User: The target is a peroxiredoxin: MSAGSSEPDEEQITIILQSGSYDRVSYALSLANICLAMGMGAHILLTYGGLKRFVKGHLEDMGATDYEFRDMFQRGIASGGIRPIGATLADARQLGLRLYACANAMGNMGIARQELVDEVDEVMGLAAFVQLARDASINWHI

The starting design is a 66-residue minibinder: SREEFADFLTMLQYVEAAIRHFENGDRRRFERLYDFLEDQARRRGEDNPYIQLAFRLLQEYVEANS

A model of the two together, with the target as the first chain:
């Protein structure tokens, strides 16, 4: 049974990923991966900045990185000292991350489902995500 | 290389979690994470020997403690 399953007795964590900056998205995925490795299920809702990051062609875009960390991340990724978001996301998929796109944000931003990377599992409304969050042991907003 | 080093540190975090599951007797979670690490080593180990090293360390731990 994968760590991301909705087993009734398995602890779950949720992350609302609103920030689209490279450093914050990278950290959110790393955090989810550690939780998954520890045996918890993990659910991420992508909204606004976080949602834009997962539009095809934008996953590794460094232009939305906080000014203070942009050079560090660019050099780290180029030298291999920092894992790119794509590699961290690939681990997450294997570890069982559930990744949702916020339906309301998609509508407001004019983003269609087919424009999102294949790693996004489904479009989800806020009421459904809040229900997941109510049942979760930990809730983060990044 | 630094590229290999970052991957090594990441894999070691997963190895630590797997060892914790093993020590707690959580066979299901241990086996799931062991299979993940084995697959990583199979797919990426030729290009990054530190990934294979991390998986080998887990194997040796299990052999010593089984």
């Amino acid at each position: 049974m994968s760590a991301g399953s909705s087993e009734p007795d398995e602890e779950q964590i949720t992350i609302i990923l609103q920030s689209g900056s490279y450093d914050r998205v990278s950290y959110a995925l790393s955090l989810a991966n550690i939780c998954l490795a520890m045996g918890m299920g993990a659910h991420i809702l992508l909204t606004y900045g976080g949602l834009k990051r997962f539009v095809k062609g934008h996953l590794e875009d460094m232009g939305a990185t906080d000014y203070e960390f942009r050079d560090m991340f660019q050099r780290g990724i180029a030298s291999g000292g920092i894992r790119p978001i794509g590699a961290t996301l690939a681990d997450a998929r294997q570890l069982g991350l559930r990744l949702y796109a916020c339906a309301n944000a998609m509508g407001n931003m004019g983003i269609a489902r087919q424009e999102l990377v294949d790693e996004v599992d489904e479009v989800m409304g806020l009421a459904a995500f809040v229900q997941l969050a109510r049942d979760a042991s930990i809730n983060w907003h990044i | 290389s630094r590229e290999e080093f970052a991957d090594f540190l990441t894999m070691l975090q997963y190895v630590e979690a797997a060892i914790r599951h093993f020590e707690n007797g959580d066979r299901r979670r241990f086996e799931r994470l062991y299979d993940f690490l084995e697959d990583q080593a199979r797919r990426r180990g030729e290009d990054n020997p530190y990934i294979q090293l991390a998986f080998r360390l887990l194997q040796e731990y299990v052999e010593a403690n089984s």

How does it sit on the target?

Expert: All structures and outcomes here are a structural model's predictions, plausible but never checked by measurement. On the binder's first helix, Tyr14 lies against target Ala37, Asp91 and Leu95, hydrogen-bonding to Asp91, while Asp7 forms a salt bridge with target Arg83. On its second helix, Phe36 rests on target Asp91, Gln94 and Leu95. The binder's N-terminal end meets the target's Gly80 loop.

This design is the incumbent, and mutations carry forward only when a mutant beats the incumbent and replaces it.

User: What does R2D+D47A+R56E do?

Expert: It is inferior by the score. Binder Arg2 grazes the target's Gly80 loop and Asp2 does not, while positions 47 and 56 have no lasting contact either way. Elsewhere, the Asp7 salt bridge and the Tyr14 hydrogen bond disappear, for no obvious local reason.

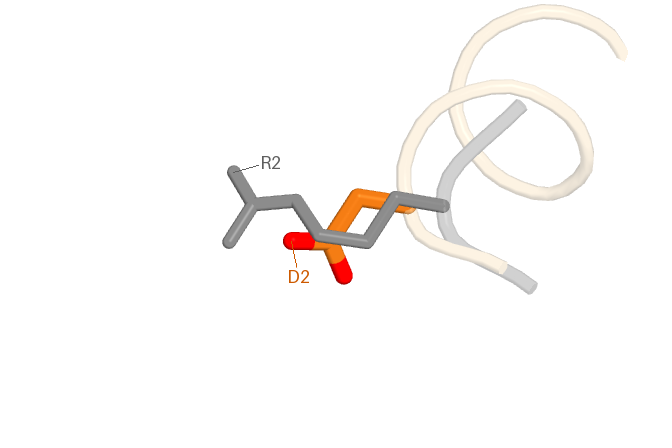
R2D, with the old binder laid onto the new pose and no target residue near enough to draw; close-ups show old side chains gray, new ones orange and target residues blue. These views use one predicted model apiece and draw its polar contacts as dashes; the text follows the consensus of the predictions, so the two can differ.

User: And Y14R+R28Y?

Expert: By the score it is far inferior, and the model cannot place it reliably. Binder Arg28 has no steady contact to lose, so the likelier cause is replacing Tyr14's ring with a charge beside the target's nonpolar Ala37 and Leu95.

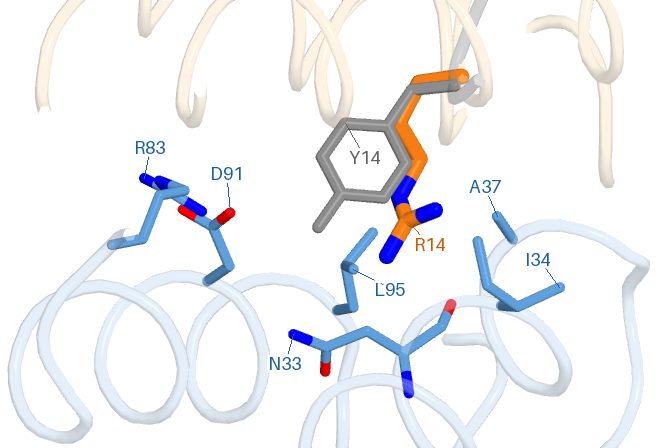
Y14R, laid onto the incumbent's pose, among target Ala37, Asp91 and Leu95.

User: How about R32K+L33I?

Expert: This mutant is inferior by the score. Binder Ile33 still touches target Ala37, and Lys32 gains a hydrogen bond to target Leu95's backbone. However, the pose shifts and the bonds to target Arg83 and Asp91 break, which may outweigh that gain.

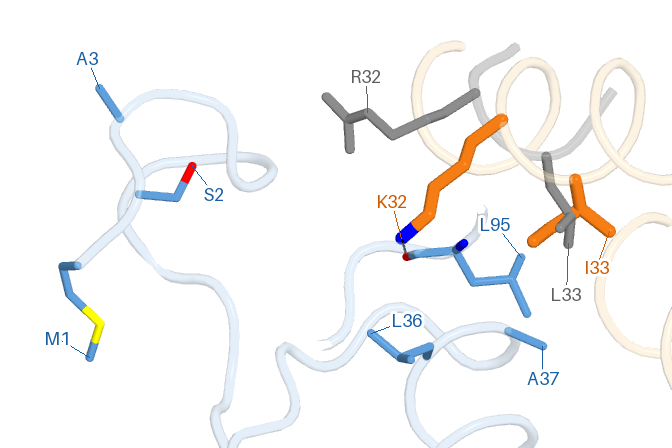
R32K+L33I near target Leu36, Ala37 and Leu95.

User: What happens with D7Y+R32T?

Expert: The score rates it inferior. Binder Tyr7 leans on target Arg83 but cannot pair charges as aspartate does, and Thr32 only brushes target Gln94. The binder also moves, separating its Tyr14 from target Asp91.

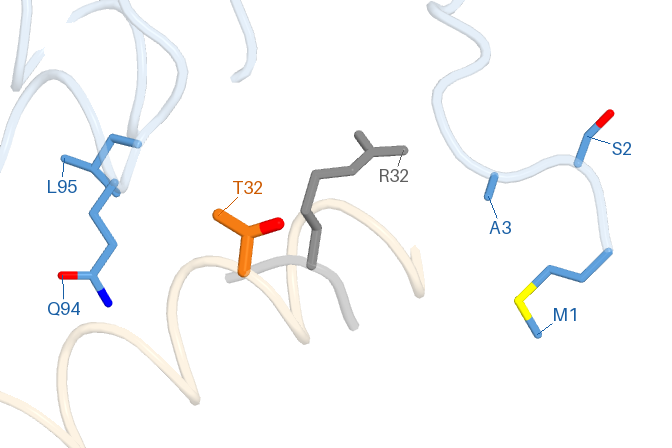
R32T near target Gln94 and Leu95.

User: And E3Q+L33K?

Expert: It is far inferior by the score, with no dependable pose. Binder Glu3 bonds to target Gly80 through its backbone, as glutamine also could. Suspicion therefore falls on Lys33, which brings a charge where leucine meets target Ala37.

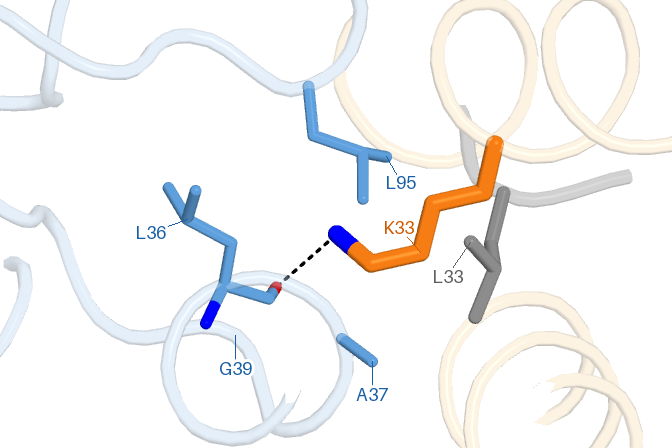
L33K beside target Leu36, Ala37, Gly39 and Leu95.

User: What about Q13E+Y14V?

Expert: That pair is far inferior by the score, and its placement is uncertain. Binder Gln13 lies on target Ile34, an unpromising neighbor for a charge. Valine at 14 probably cannot span target Ala37 and Leu95, and it has no hydroxyl for Asp91.

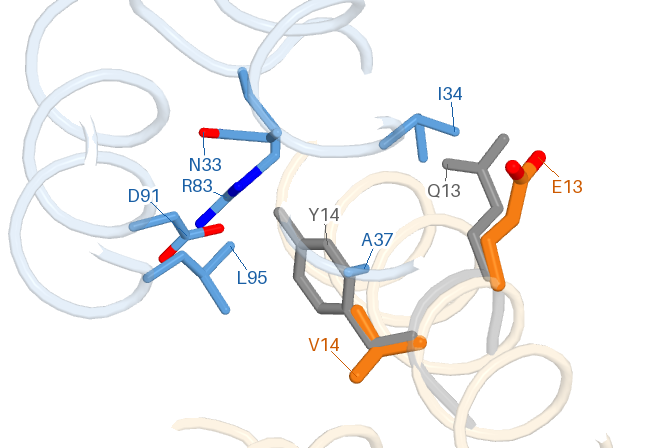
Q13E+Y14V, laid onto the incumbent's pose, by target Ile34, Ala37, Asp91 and Leu95.

User: How does R29F+D39P+R44K fare?

Expert: Far inferior by the score, it finds no convincing pose. The binder gives up side chains that hydrogen-bond to target Gly39 and Gln94, and proline probably disrupts its second helix. Lys44 keeps a positive charge near target Arg83.

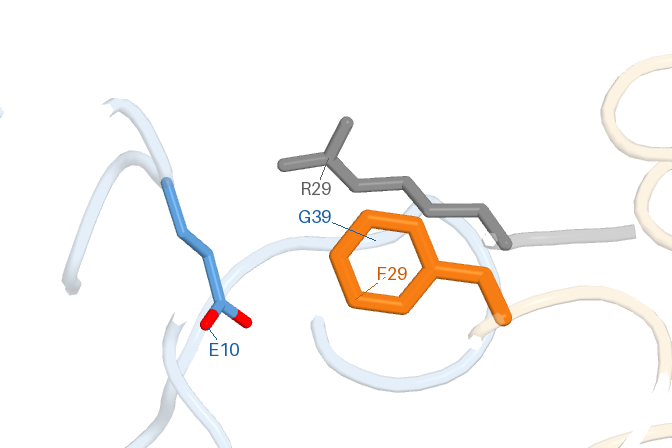
R29F near target Glu10 and Gly39.

User: And R32P+F36I?

Expert: The score marks it far inferior, and no reliable complex emerges. Binder Arg32 has no steady contact, but proline there could distort the helix. Isoleucine also lacks the broad face that Phe36 lays on target Asp91, Gln94 and Leu95.

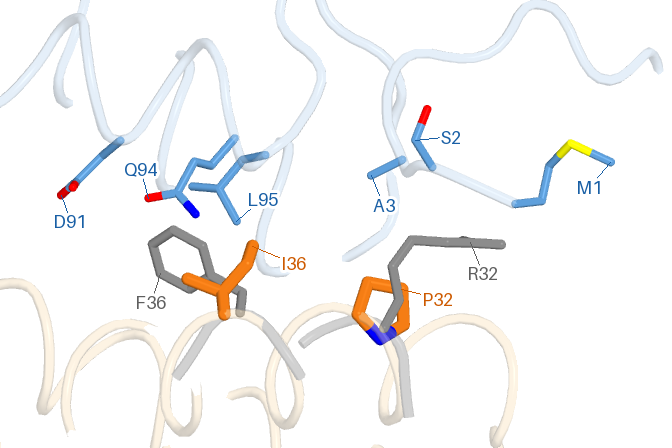
R32P+F36I, laid onto the incumbent's pose, by target Asp91, Gln94 and Leu95.

User: What does R29S+R44E do?

Expert: It comes out far inferior by the score, without a settled pose. Serine is probably too short for binder Arg29's bond to the backbone of target Gly39. Glu44 should relieve repulsion from target Arg83, so the contacts explain this only partly.

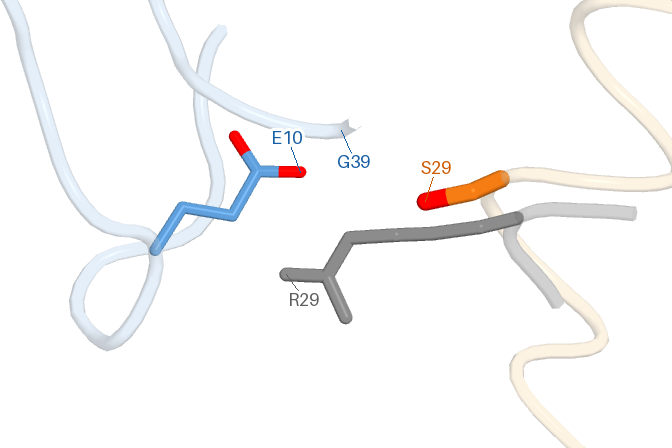
R29S near target Glu10 and Gly39.

User: How about F5R+T10A?

Expert: It is superior by the score and becomes the incumbent. Binder Arg5 makes a backbone hydrogen bond with target Gly80, where Phe5 has no steady contact. Ala10 keeps threonine's contact with target Arg83, and binder Arg28 now reaches target Glu7. Small, helix-friendly alanine may help the first helix settle, but neither mutation is tested alone.

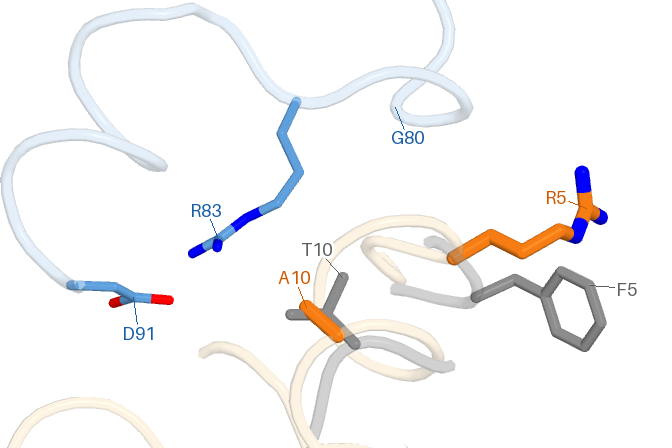
F5R+T10A with target Gly80, Arg83 and Asp91.

User: And D7P+R28A?

Expert: By the score, this is inferior. Binder Asp7 and Arg28 surrender their salt bridges to target Arg83 and Glu7, respectively, and binder Ala6 loses its backbone bond to target Gly80. New contacts, including Pro7 on target Gly81 and Gln40 bonding to target Asp91, apparently do not compensate.

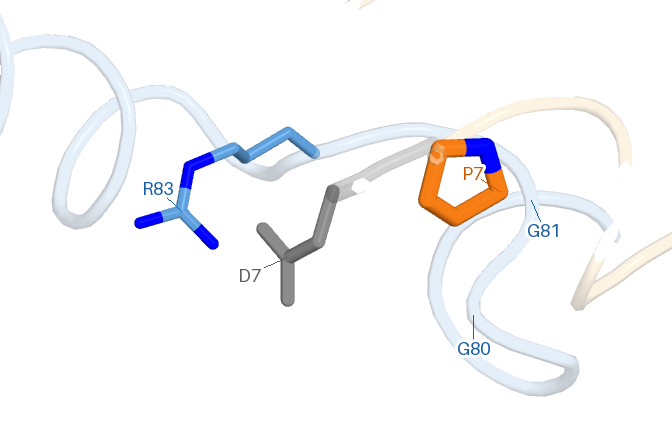
D7P beside target Gly80, Gly81 and Arg83.

User: What happens with A6F+R28H+F36Q?

Expert: The mutant is far inferior by the score and cannot be positioned with confidence. Binder Ala6 nestles against target Gly81, Ile82 and Arg83, where phenylalanine may not fit. Removing the binder's Arg28 salt bridge and Phe36 ring could matter as much.

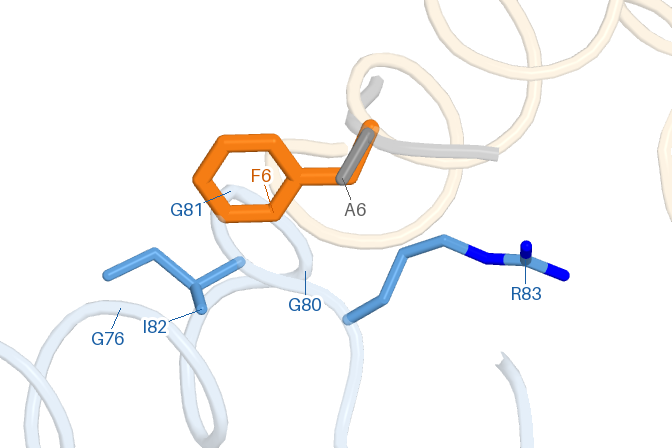
A6F, laid onto the incumbent's pose, by target Gly80, Gly81, Ile82 and Arg83.

User: What about Y14M+A17V+R28L?

Expert: It ranks inferior by the score. Binder Met14 touches target Asn33 and Ala37 but loses tyrosine's hydrogen bonds to Asn33 and Asp91. Leu28 meets target Glu7 without a salt bridge. Val17 adds contact with target Met38, though the losses may mask any benefit.

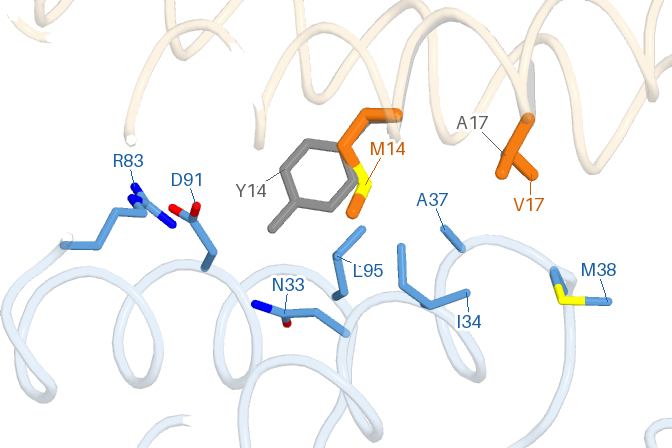
Y14M+A17V among target Asn33, Ala37, Met38 and Asp91.

User: And R2L+F36T+Q40H?

Expert: The score puts it far inferior, and its pose is unresolved. Binder Arg2 only skims target Gly80, so the likelier costs are shrinking Phe36 and altering Gln40, which hydrogen-bonds to target Gln94.

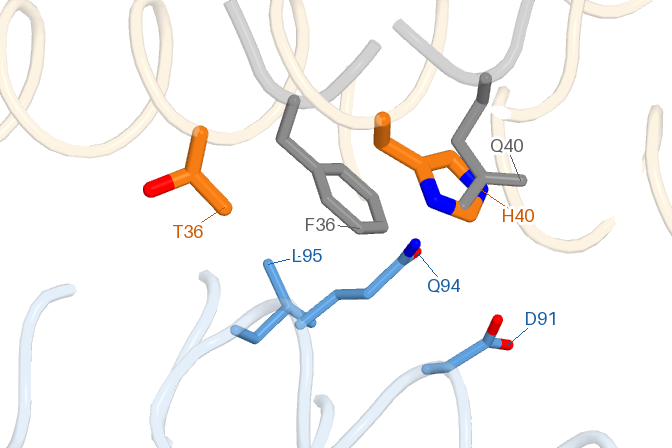
F36T+Q40H by target Asp91, Gln94 and Leu95.

User: How does R2L+E4L+Q13S fare?

Expert: It is about level by the score, so the incumbent stays. Binder positions 2 and 4 at most graze target Gly80, before or after. Ser13 has less contact with target Ile34 than glutamine does, suggesting that this contact is not decisive.

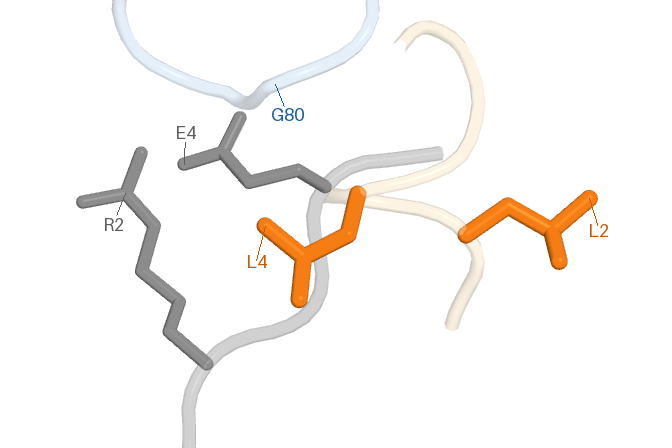
R2L+E4L near target Gly80, with the old binder laid onto the new pose.

User: What about D7G+Y14L+R29F?

Expert: By the score it is far inferior, with no trustworthy placement. Glycine cannot supply binder Asp7's salt bridge to target Arg83, leucine cannot make Tyr14's hydrogen bonds to target Asn33 and Asp91, and phenylalanine cannot replace Arg29's bond to target Gly39. Any of these changes could contribute.

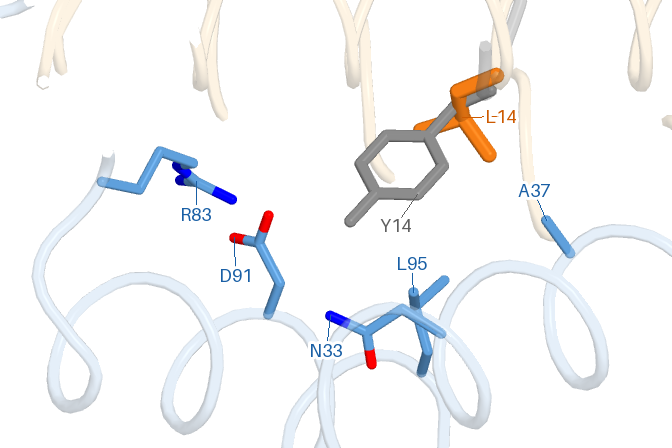
Y14L, laid onto the incumbent's pose, among target Asn33, Ala37, Asp91 and Leu95.

User: What does E3L+A17I do?

Expert: Superior by the score, it takes over as incumbent. Binder Ala17 touches only target Ala37, whereas Ile17 covers Ile34, Ala37 and Met38. Filling that nonpolar patch is the plausible reason, although Leu3, newly brushing target Gly80, may contribute.

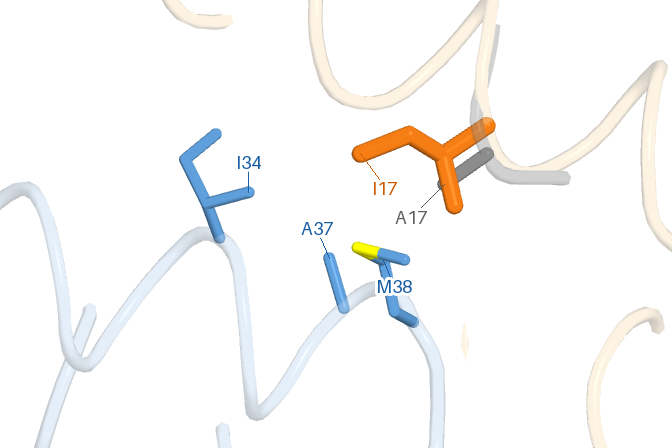
A17I beside target Ile34, Ala37 and Met38.

User: And Q13V+F36Y?

Expert: This mutant is far inferior by the score. Binder Val13 keeps little of glutamine's contact with target Ile34. Tyr36 stays on target Gln94 and Leu95 and now hydrogen-bonds to Asp91, but binder Tyr14 no longer rests against that aspartate. The added hydroxyl may crowd the site, though the contacts hardly explain so large a drop.

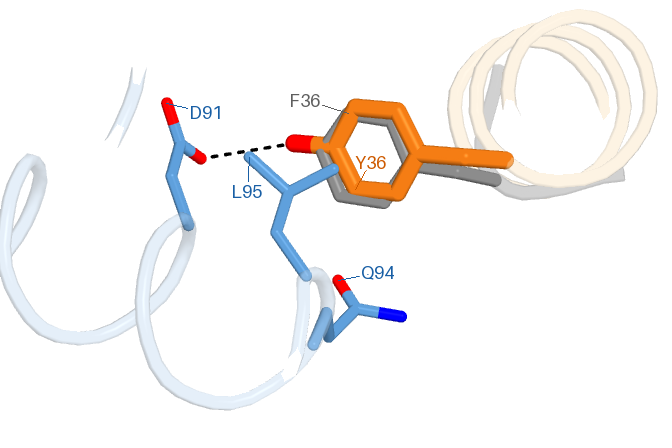
F36Y by target Asp91, Gln94 and Leu95.

User: How about E4S+D26E+R29K?

Expert: The score rates it superior, and it becomes the incumbent. Binder Ser4 skims target Gly80 as glutamate does, position 26 has no lasting contact either way, and Lys29 lies on target Gly39 like arginine. Nearby, binder Arg32 gains a hydrogen bond to target Leu95's backbone. That may account for the improvement, but it cannot be traced to one mutation.

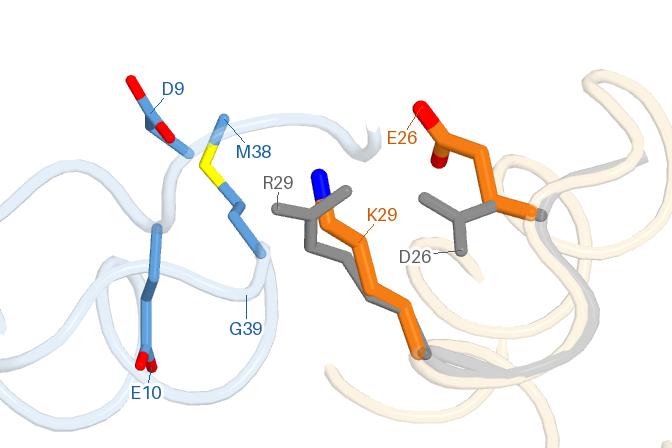
D26E+R29K near target Asp9, Glu10, Met38 and Gly39.

User: Which design is best overall?

Expert: The current incumbent, which is far superior to the start by the score and has a confidently predicted interface. It carries E3L+E4S+F5R+T10A+A17I+D26E+R29K.

Its sequence is: SRLSRADFLAMLQYVEIAIRHFENGERRKFERLYDFLEDQARRRGEDNPYIQLAFRLLQEYVEANS

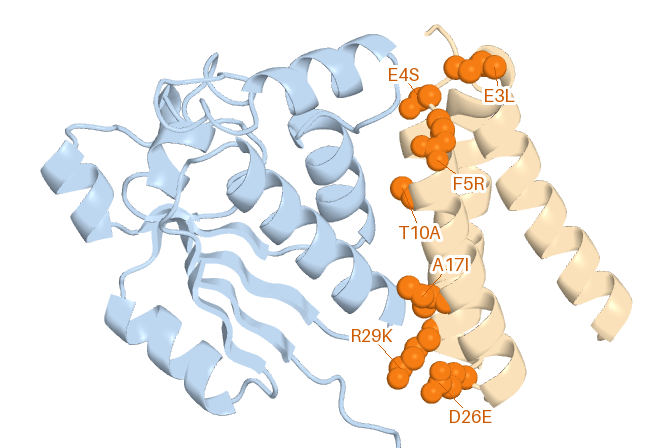
The whole final complex, with the target pale blue, the binder pale orange and side chains that differ from the start as orange spheres.

User: What does this target want from a binder?

Expert: The predictions favor a nonpolar center with two aromatic rings. Binder Tyr14 spans target Ala37 and Leu95 while hydrogen-bonding to Asn33 and Asp91, and binder Phe36 covers target Asp91, Gln94 and Leu95. Every mutant that alters either ring loses ground, though always alongside other mutations. Aliphatic side chains complete this center, with binder Ile17 on target Ile34, Ala37 and Met38, and binder Leu33 on target Ala37.

Around it, the predictions favor small binder residues at 6 and 10 and an aspartate at 7, all against target Arg83. They also favor a long, positive side chain at 29 beside target Gly39. The best design retains hydrogen bonds from binder His21 to target Ala37's backbone, and from binder Asp39, Gln40 and Arg43 to target Gln94.

They argue against charges at binder positions 14 and 33, prolines in the helices and probably bulk at 6. A new hydrogen bond also seems a poor trade when it disturbs the existing contacts with target Arg83 or Asp91.